# Mutating a nanobody against an archaeal DUF3368 domain-containing protein

The target is a DUF3368 domain-containing protein from Archaea, and the binder is a nanobody. Residue numbers run sequentially along each chain as shown.

Target: METLIRRFENSENIDSKVLEEEIVFLAKNLEILRITGKISNDAFLDAGMIQGGLSIISNLLSQGLKTQDVKGQLKRLKDKSIVLGNSYPELDQLIESMR

Starting nanobody: QVQLQESGGGLVQPGGSLRLSCAASGRTSSYDIYSWFRQAPGKEREFVAVAFGGLDSTFYADSVQGRFTVSRDDAKNTVYLQMNSLKPEDTAVYYCAIFRPGRASPKYDYWGQGTQVTVSA

Structure prediction before any mutation:
């Protein structure tokens, strides 16, 4: 989770299309990991909240909000993904290995 | 599925306050993300506020920042929008919407019918 979010953290101009592609990747692979038993349902739901937050940011950018307007929320999502990593230490690597 | 019902709209003078409610029924989840949108006549629907449930955070459109407050009561499956210092440009139909996490689409899954807010002298 945090590896994906860090790709956008320092961008001056987040391309909403690129962010949407990463969200599609994340959503699909979280479902695969849940179905195959690689992650628990609790891990799936908790990661799903962060994915949902990224989807809202993508929606707002597509409506014309500037990257600067959503940076604070992106940082909050990154901080939550770090906390998530403390509860589910293998999750970030599992997601990134599916690239 | 989920049904959303907004209430609390009405006519108010500039500078006044209103509190909108959005009651959710059906198969709700504590992971649902609630948002408020509004649509003035002849304009596109625009974002107002979002309550990130499990993320314990909120986010507002610039036009309402500092005047509107979104809050959430998960025990009642209800989201509130406290609107203070209302202006004529806040006149719109206000919609509650749910985004359900874990889907690949950025589109909102469920929408309410809307409640009219009119700010007029």
């Amino acid at each position: 989770m945090e590896t994906l979010i860090r790709r956008f953290e320092n961008s001056e101009n987040i391309d909403s299309k690129v962010l949407e592609e990463e969200i599609v990747f994340l959503a699909k692979n979280l479902e695969i990991l849940r179905i195959t038993g690689k992650i628990s349902n609790d891990a799936f739901l908790d990661a799903g909240m962060i994915q949902g937050g990224l989807s809202i940011i993508s929606n707002l950018l597509s409506q014309g909000l500037k990257t600067q307007d959503v940076k604070g929320q992106l940082k909050r999502l990154k901080d939550k993904s770090i906390v998530l990593g403390n509860s589910y230490p293998e999750l970030d690597q599992l997601i990134e290995s599916m690239r | 599925q989920v049904q959303l019902q907004e209430s609390g709209g009405g006519l108010v003078q500039p500078g006044g306050s209103l509190r909108l409610s959005c009651a959710a029924s059906g198969r709700t989840s504590s992971y649902d993300i609630y948002s408020w949108f509004r649509q003035a006549p002849g304009k596109e629907r625009e974002f107002v506020a979002v309550a990130f449930g499990g993320l314990d955070s909120t986010f507002y459109a610039d036009s309402v920042q500092g005047r509107f407050t979104v809050s959430r009561d998960d025990a009642k499956n209800t989201v509130y929008l406290q609107m203070n210092s209302l202006k004529p440009e806040d006149t719109a139909v206000y919609y509650c919407a749910i985004f359900r996490p874990g889907r690949a689409s950025p589109k909102y899954d469920y929408w309410g019918q809307g409640t009219q807010v009119t700010v007029s002298a």

All the structures and binding outcomes below were computed with a structure prediction model, not measured at the bench, so whether any of these designs really binds is unknown.

## Y31F, S57L and F99K

This mutant changed three binder loops at once. Y31 in CDR1 packed on the target's L45 and M49 and hydrogen-bonded to its D46. S57 in CDR2 only grazed the target's Q73 and R76, while F99 in CDR3 packed on the target's G52 and S55.

Binding was evaluated for the three mutations together, which were predicted to hurt it. The parent stayed as it was. The model gave no reliable placement for the new side chains, so their contacts can't be read. One plausible factor is that phenylalanine at 31 has no hydroxyl to keep the hydrogen bond to D46, but the mutant doesn't separate that from the other two changes.

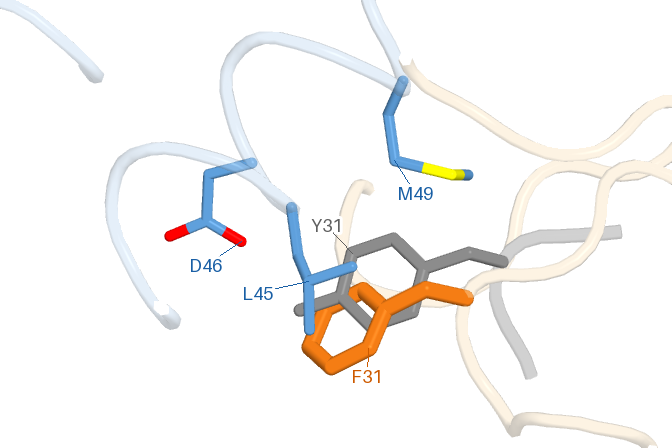
Close-up of Y31F, with the old side chain in gray, the new one in orange and the target's L45, D46 and M49 in blue. Dashes in these pictures mark polar contacts in a single prediction; a bond that most other predictions lack is treated as absent in the text.

## P101Y

P101 sits in CDR3, where it packed on the target's G48 and M49. This mutation swapped a compact, rigid residue for a large aromatic one.

Given P101Y, the binder was predicted to bind the target far worse, and the parent was kept. The modelled interface was too uncertain to show where Y101 would go. My inference is bulk: a small residue lying against a glycine leaves little obvious room for a tyrosine ring.

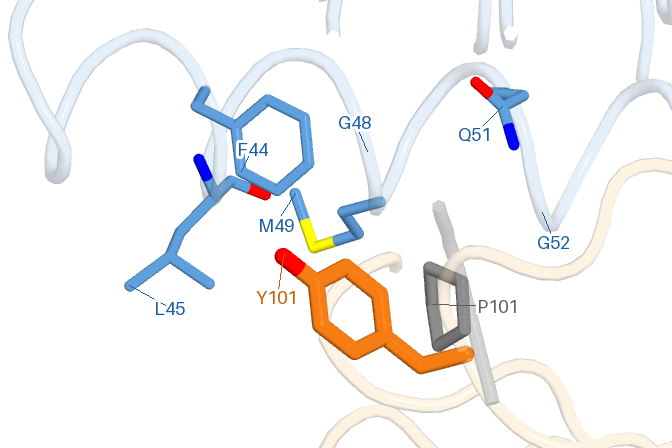
Close-up of P101Y, with the target's F44, L45, G48, M49, Q51 and G52 drawn.

## F52G, L55V and Y108I

Here three residues facing the target were changed together. F52 in CDR2 packed on the target's G53 and I56, L55 in CDR2 packed on its M49 and K80, and Y108 in CDR3 packed on its I56.

The affinity of this mutant was estimated to be far lower than the parent's, so the parent carried on. No trustworthy contacts came out of the model for the replacements. All three shrink a side chain, and glycine removes one altogether, so lost packing is a reasonable suspicion. Which mutation did the most damage can't be told from this mutant.

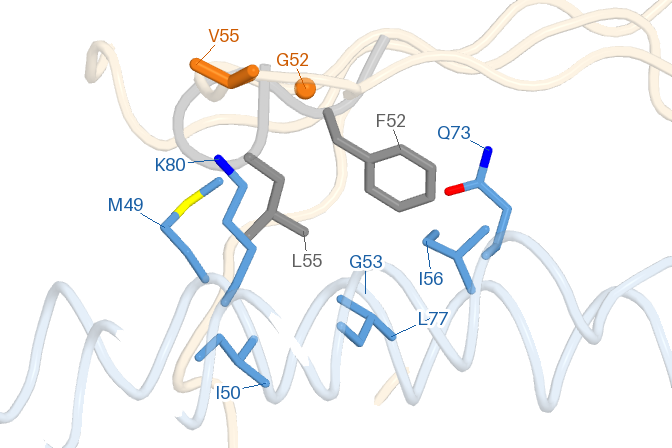
Close-up of F52G and L55V laid onto the parent's pose, with the target's M49, I50, G53, I56, Q73, L77 and K80 drawn.

## Y31D

This was a single mutation at the CDR1 position that packed on the target's L45 and M49 and hydrogen-bonded to its D46. It replaced a neutral aromatic residue with a small, negatively charged one.

Predicted target affinity for Y31D versus the parent: far lower. The parent was unchanged. The pose was too unsure to list new contacts, but the chemistry suggests a reason. An aspartate here would bring a second negative charge towards the target's D46, and it would also give up the aromatic surface.

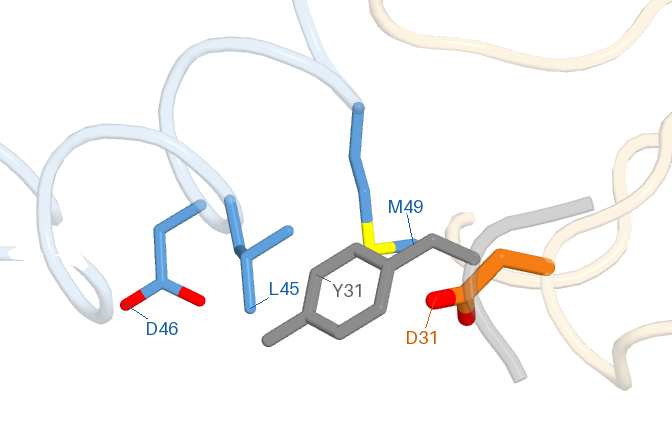
Close-up of Y31D, with the target's L45, D46 and M49 drawn.

## S57K, F59L and P101G

Two of these mutations were in CDR2. S57 had only marginal contact with the target's Q73 and R76, while F59 packed on its L60 and Q73. The third was in CDR3, where P101 packed on the target's G48 and M49.

Binding was evaluated for the trio, which was predicted to hurt it badly, and the parent stayed in place. Again, the new side chains had no dependable position. Lysine at 57 would put a positive charge near the target's R76, which looks unfavorable, but the other two mutations could matter as much or more.

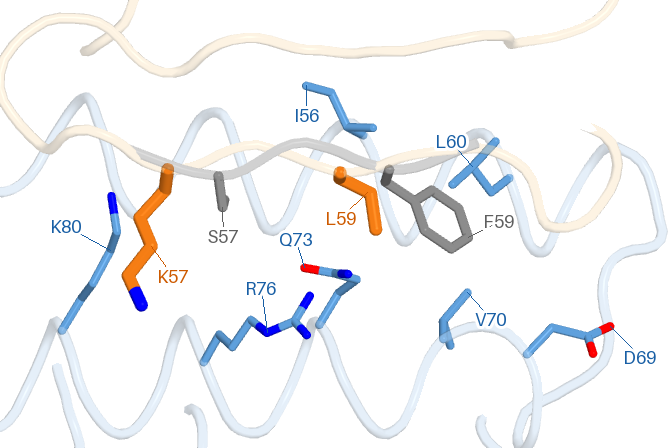
Close-up of S57K and F59L, with the target's I56, L60, D69, V70, Q73, R76 and K80 drawn.

## Y31D, F52H and Y108I

This mutant combined Y31D in CDR1 with F52H in CDR2 and Y108I in CDR3. The old residues were Y31, on the target's L45, M49 and D46; F52, on its G53 and I56; and Y108, on its I56.

With all three in place, the binder was predicted to bind the target far worse. The parent remained. The model offered no clear view of the altered contacts. Y31D had already been predicted to be very damaging by itself, so it may account for much of this, and the mutant says little about F52H or Y108I.

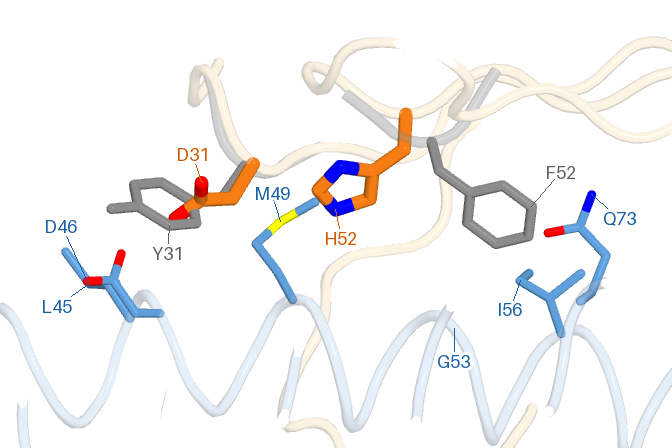
Close-up of Y31D and F52H laid onto the parent's pose, with the target's L45, D46, M49, G53, I56 and Q73 drawn.

## I33L

I33 lies in CDR1 and packed on the target's M49 and G52. Leucine has the same number of atoms and is similarly greasy, but it branches at a different point.

The affinity of the I33L mutant was estimated to be far lower than the parent's, so the parent was retained. Its new contacts could not be resolved. Since hydrophobicity hardly changes, the likelier explanation is side-chain shape, though the model doesn't show this directly.

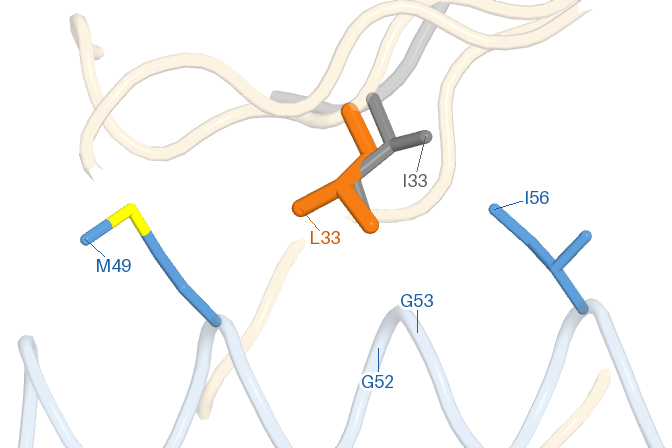
Close-up of I33L, with the target's M49, G52, G53 and I56 drawn.

## Y31R, S57D and G102L

This mutant touched three loops. Y31 in CDR1 packed on the target's L45 and M49 and hydrogen-bonded to D46. S57 in CDR2 lightly touched the target's Q73 and R76. G102 in CDR3 made a backbone hydrogen bond to the target's Q51.

Predicted target affinity for this triple mutant versus the parent: far higher. It became the new parent. R31 kept the packing on the target's L45 and M49, formed a salt bridge with D46 and hydrogen-bonded to the backbone of L45. D57 gained a hydrogen bond to the target's Q73 and a salt bridge with R76. L102 kept its backbone hydrogen bond and added packing on the target's L30, F44 and G48. Opposite charges at 31 and 57 and new greasy contact at 102 all plausibly help, but their shares can't be separated.

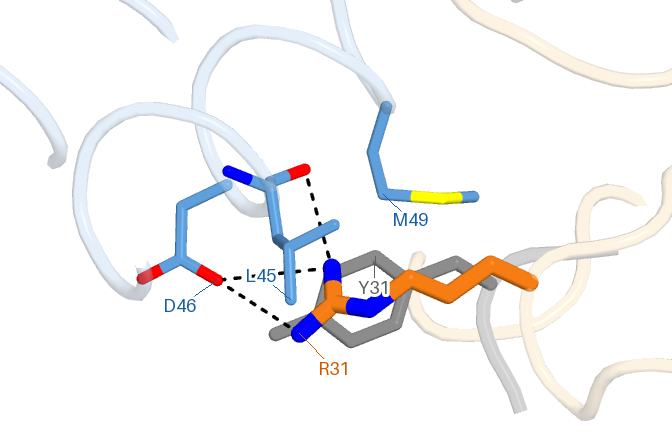
Close-up of Y31R, with the target's L45, D46 and M49 drawn.

## R31F, R103S and Y108S

These mutations were made in the new parent. R31 in CDR1 had the salt bridge to the target's D46 along with its L45 and M49 contacts. R103 in CDR3 made a backbone hydrogen bond to the target's Q51, and Y108 in CDR3 packed on its I56 and N59.

Binding was evaluated for the three together, which were predicted to hurt it severely. The parent was not replaced. The model lost any firm placement for the new residues. Phenylalanine cannot form a salt bridge with D46, and serine offers much less surface than tyrosine. Either could contribute, and neither is isolated here.

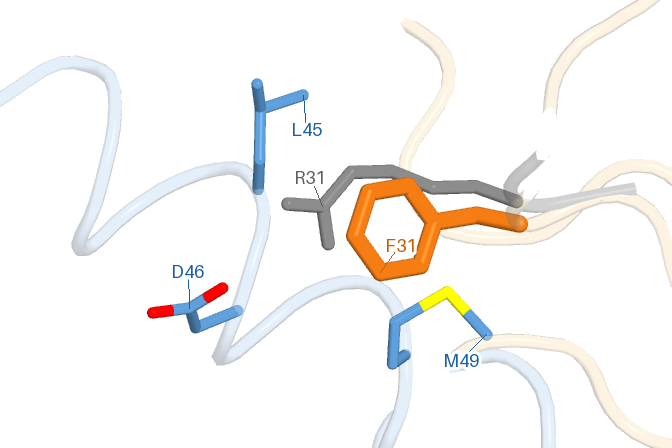
Close-up of R31F laid onto the parent's pose, with the target's L45, D46 and M49 drawn.

## F59K

F59 is in CDR2, and in this parent it packed on the target's L60 and L65. The mutation put a flexible, positively charged chain in place of an aromatic ring.

Given F59K, the binder was predicted to bind the target worse, so the parent carried on. This time the new contacts were visible: K59 hydrogen-bonded to the backbone of the target's D69 and packed on its Q73, but no longer packed on the two leucines. The likely reason is that the polar contact did not make up for the lost hydrophobic packing.

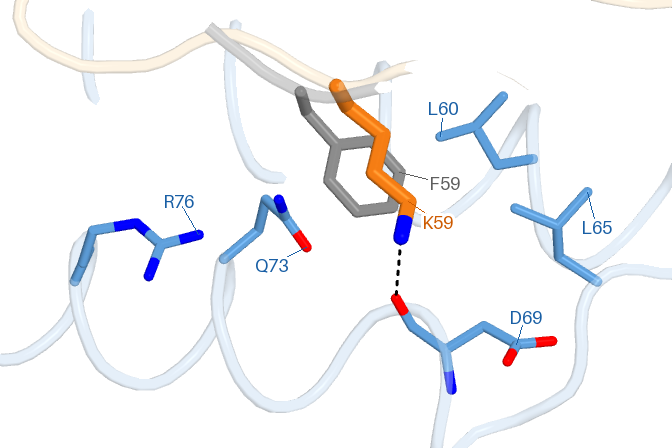
Close-up of F59K, with the target's L60, L65, D69, Q73 and R76 drawn.

## P106V

P106 is in CDR3. It packed on the target's E20, S55 and N59 and made a backbone hydrogen bond to N59.

The affinity of the P106V mutant was estimated to be higher than the parent's, and it became the new parent. V106 kept the backbone hydrogen bond and the packing on the target's E20 and S55, and it picked up I23 while its packing on N59 dropped out. Elsewhere, L55 lost contacts with the target's M49 and K80, and D57 lost its salt bridge with R76. Greasy contact between valine and I23 may help, but the contacts alone don't fully explain the gain.

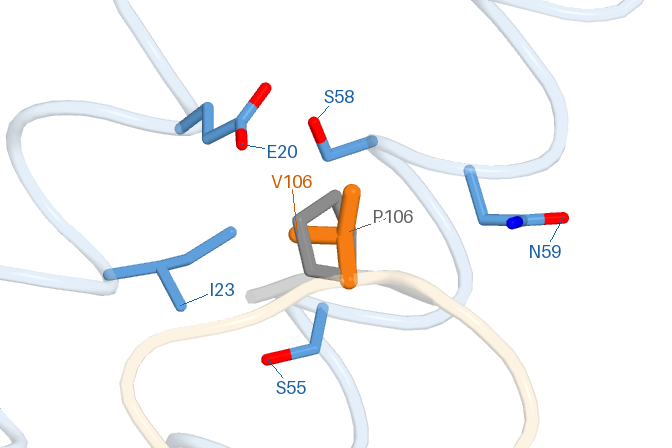
Close-up of P106V, with the target's E20, I23, S55, S58 and N59 drawn.

## P101Y in the new parent

This mutation had been tried in the starting design and was now repeated in a changed background. P101, in CDR3, here packed on the target's G52.

Predicted target affinity for P101Y versus the parent: far lower, so the parent stayed. Y101 did find packing, on the target's L45 and G48. However, R31 lost its salt bridge with D46, D57 lost one with K80, and L102 lost its backbone hydrogen bond to Q51. Some packing appeared elsewhere, including F47 on the target's L65. The pattern suggests that the bulky ring fits only by disturbing its neighbors.

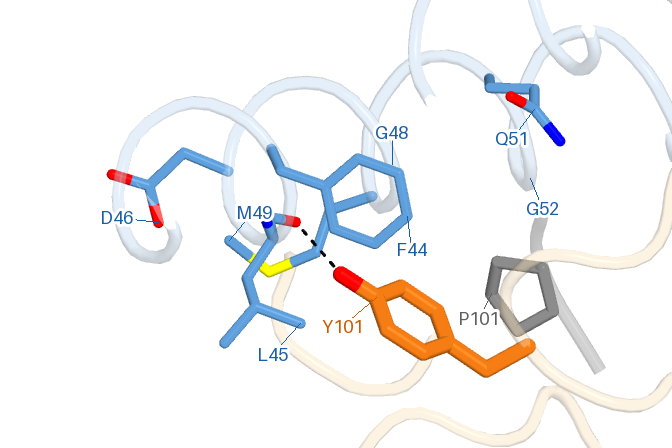
Close-up of P101Y in the later parent, with the target's F44, L45, D46, G48, M49, Q51 and G52 drawn.

## I33W

I33, in CDR1, now packed on the target's G52 and I56. Tryptophan is still largely hydrophobic but far larger.

Binding was evaluated for I33W, which was predicted to hurt it badly, and the parent was kept. No clear pose emerged for W33. Size is the natural suspect, and together with I33L this suggests a spot that is fussy about shape as well as greasiness.

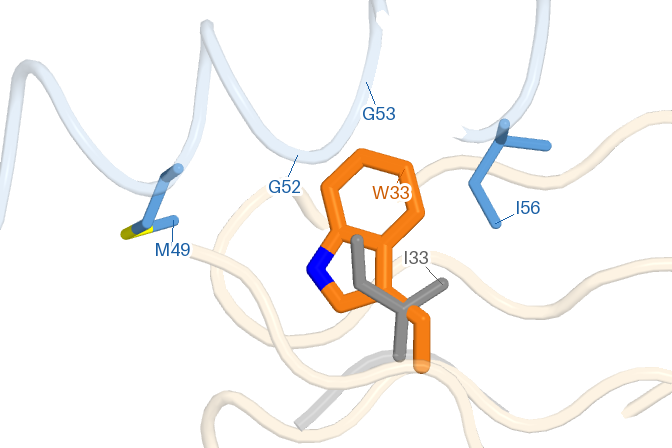
Close-up of I33W, with the target's M49, G52, G53 and I56 drawn.

## Y108N

Y108 sits in CDR3, where it packed on the target's I56 and N59. Asparagine is smaller, polar and not aromatic.

Given Y108N, the binder was predicted to bind the target far worse. The parent was unchanged. N108 made only faint contact with the same two target residues, and A104 lost its packing on V24. D57 regained its salt bridge with R76, and F99 picked up G52, but that evidently didn't compensate. Loss of the large aromatic surface is the simplest reading.

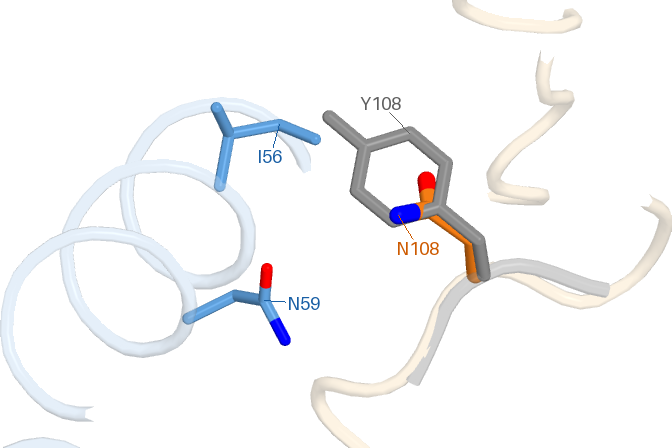
Close-up of Y108N, with the target's I56 and N59 drawn.

## F99H

F99, in CDR3, packed on the target's S55 and I56. Histidine keeps an aromatic ring but makes it smaller and more polar.

The affinity of the F99H mutant was estimated to be higher than the parent's, and it became the new parent. H99 packed on the same two target residues. Elsewhere, V50 gained packing on I56, and L55 recovered its contacts with M49 and K80, while D57 lost its salt bridge with K80. The direct contacts at 99 don't explain the gain; the benefit may come from these shifts nearby.

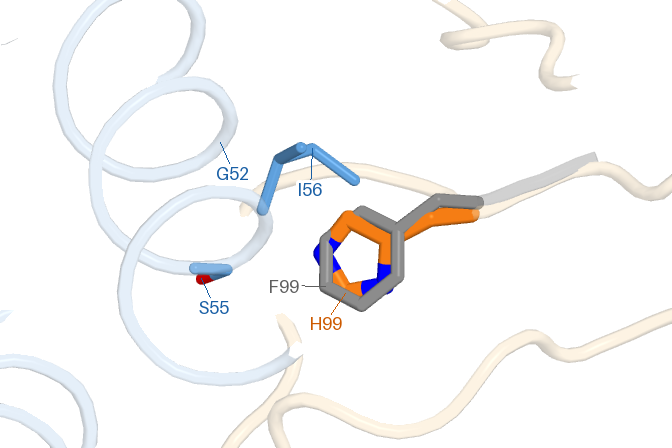
Close-up of F99H, with the target's G52, S55 and I56 drawn.

## F52Y

F52, in CDR2, packed on the target's G53, I56 and Q73. Tyrosine keeps the ring and adds a hydroxyl.

Predicted target affinity for F52Y versus the parent: similar, so the parent was not replaced. Y52 kept all the packing and added a hydrogen bond to the target's Q73. At the same time, D57 lost its own hydrogen bond to Q73, and V50 lost its packing on I56. The new polar contact was probably offset by those losses.

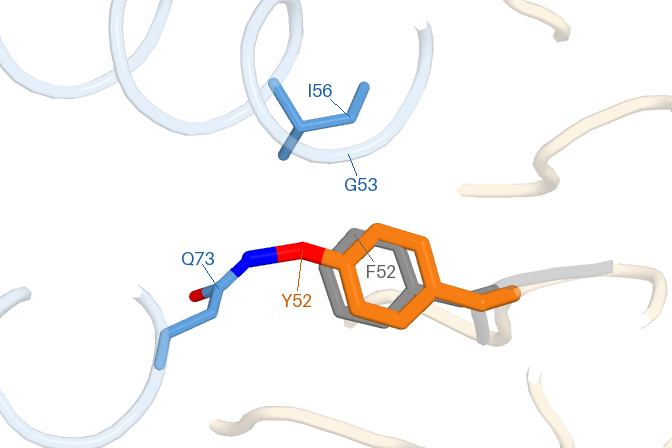
Close-up of F52Y, with the target's G53, I56 and Q73 drawn.

## The best design overall

The best design was the F99H mutant, which carries Y31R, S57D, F99H, G102L and P106V relative to the start. Its predicted affinity was far higher than the starting design's, and its modelled interface was confident.

Best nanobody: QVQLQESGGGLVQPGGSLRLSCAASGRTSSRDIYSWFRQAPGKEREFVAVAFGGLDDTFYADSVQGRFTVSRDDAKNTVYLQMNSLKPEDTAVYYCAIHRPLRASVKYDYWGQGTQVTVSA

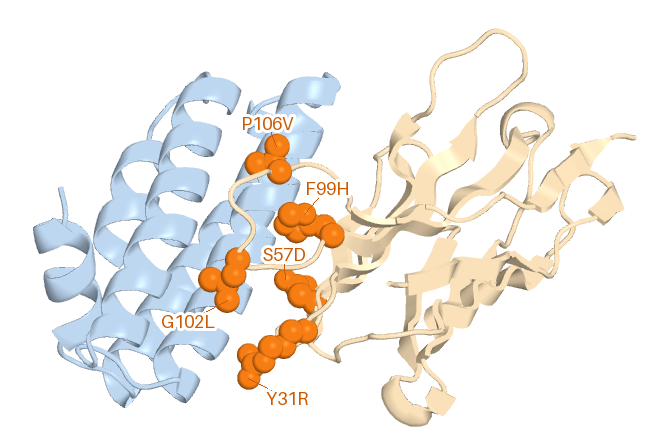
The whole final complex, with the target in pale blue, the binder in pale orange and the side chains that differ from the start as orange spheres.

## What this target wants from a binder

The predictions favor a mostly hydrophobic binding face with well-placed charges around it. At 31, beside the target's D46, they favor arginine and clearly disfavor aspartate. Phenylalanine also did poorly there, but only alongside other mutations. At 57, near the target's Q73 and R76, aspartate looks suitable, though its benefit was never separated from Y31R and G102L. The same doubt applies to leucine at 102, which reaches the target's L30, F44 and G48.

Keep isoleucine at 33, since both leucine and tryptophan were predicted to be very damaging. Keep the compact proline at 101, since tyrosine failed in two backgrounds. Position 59 wants greasy, aromatic packing on the target's L60 and L65 rather than a lysine. Position 108 wants tyrosine's broad surface against I56 and N59, with asparagine the clearest warning. At 52, phenylalanine and tyrosine look interchangeable; glycine and histidine appeared only in poor combinations.

At 106, valine was favored over proline, and at 99, histidine over phenylalanine, although the contacts explain the second poorly. One loose end is the binder's D62, which sits near the target's D69 with the same charge and was never mutated. Above all, avoid negative charge near D46, bulk at 33 or 101, and trading aromatic packing for small polar contacts.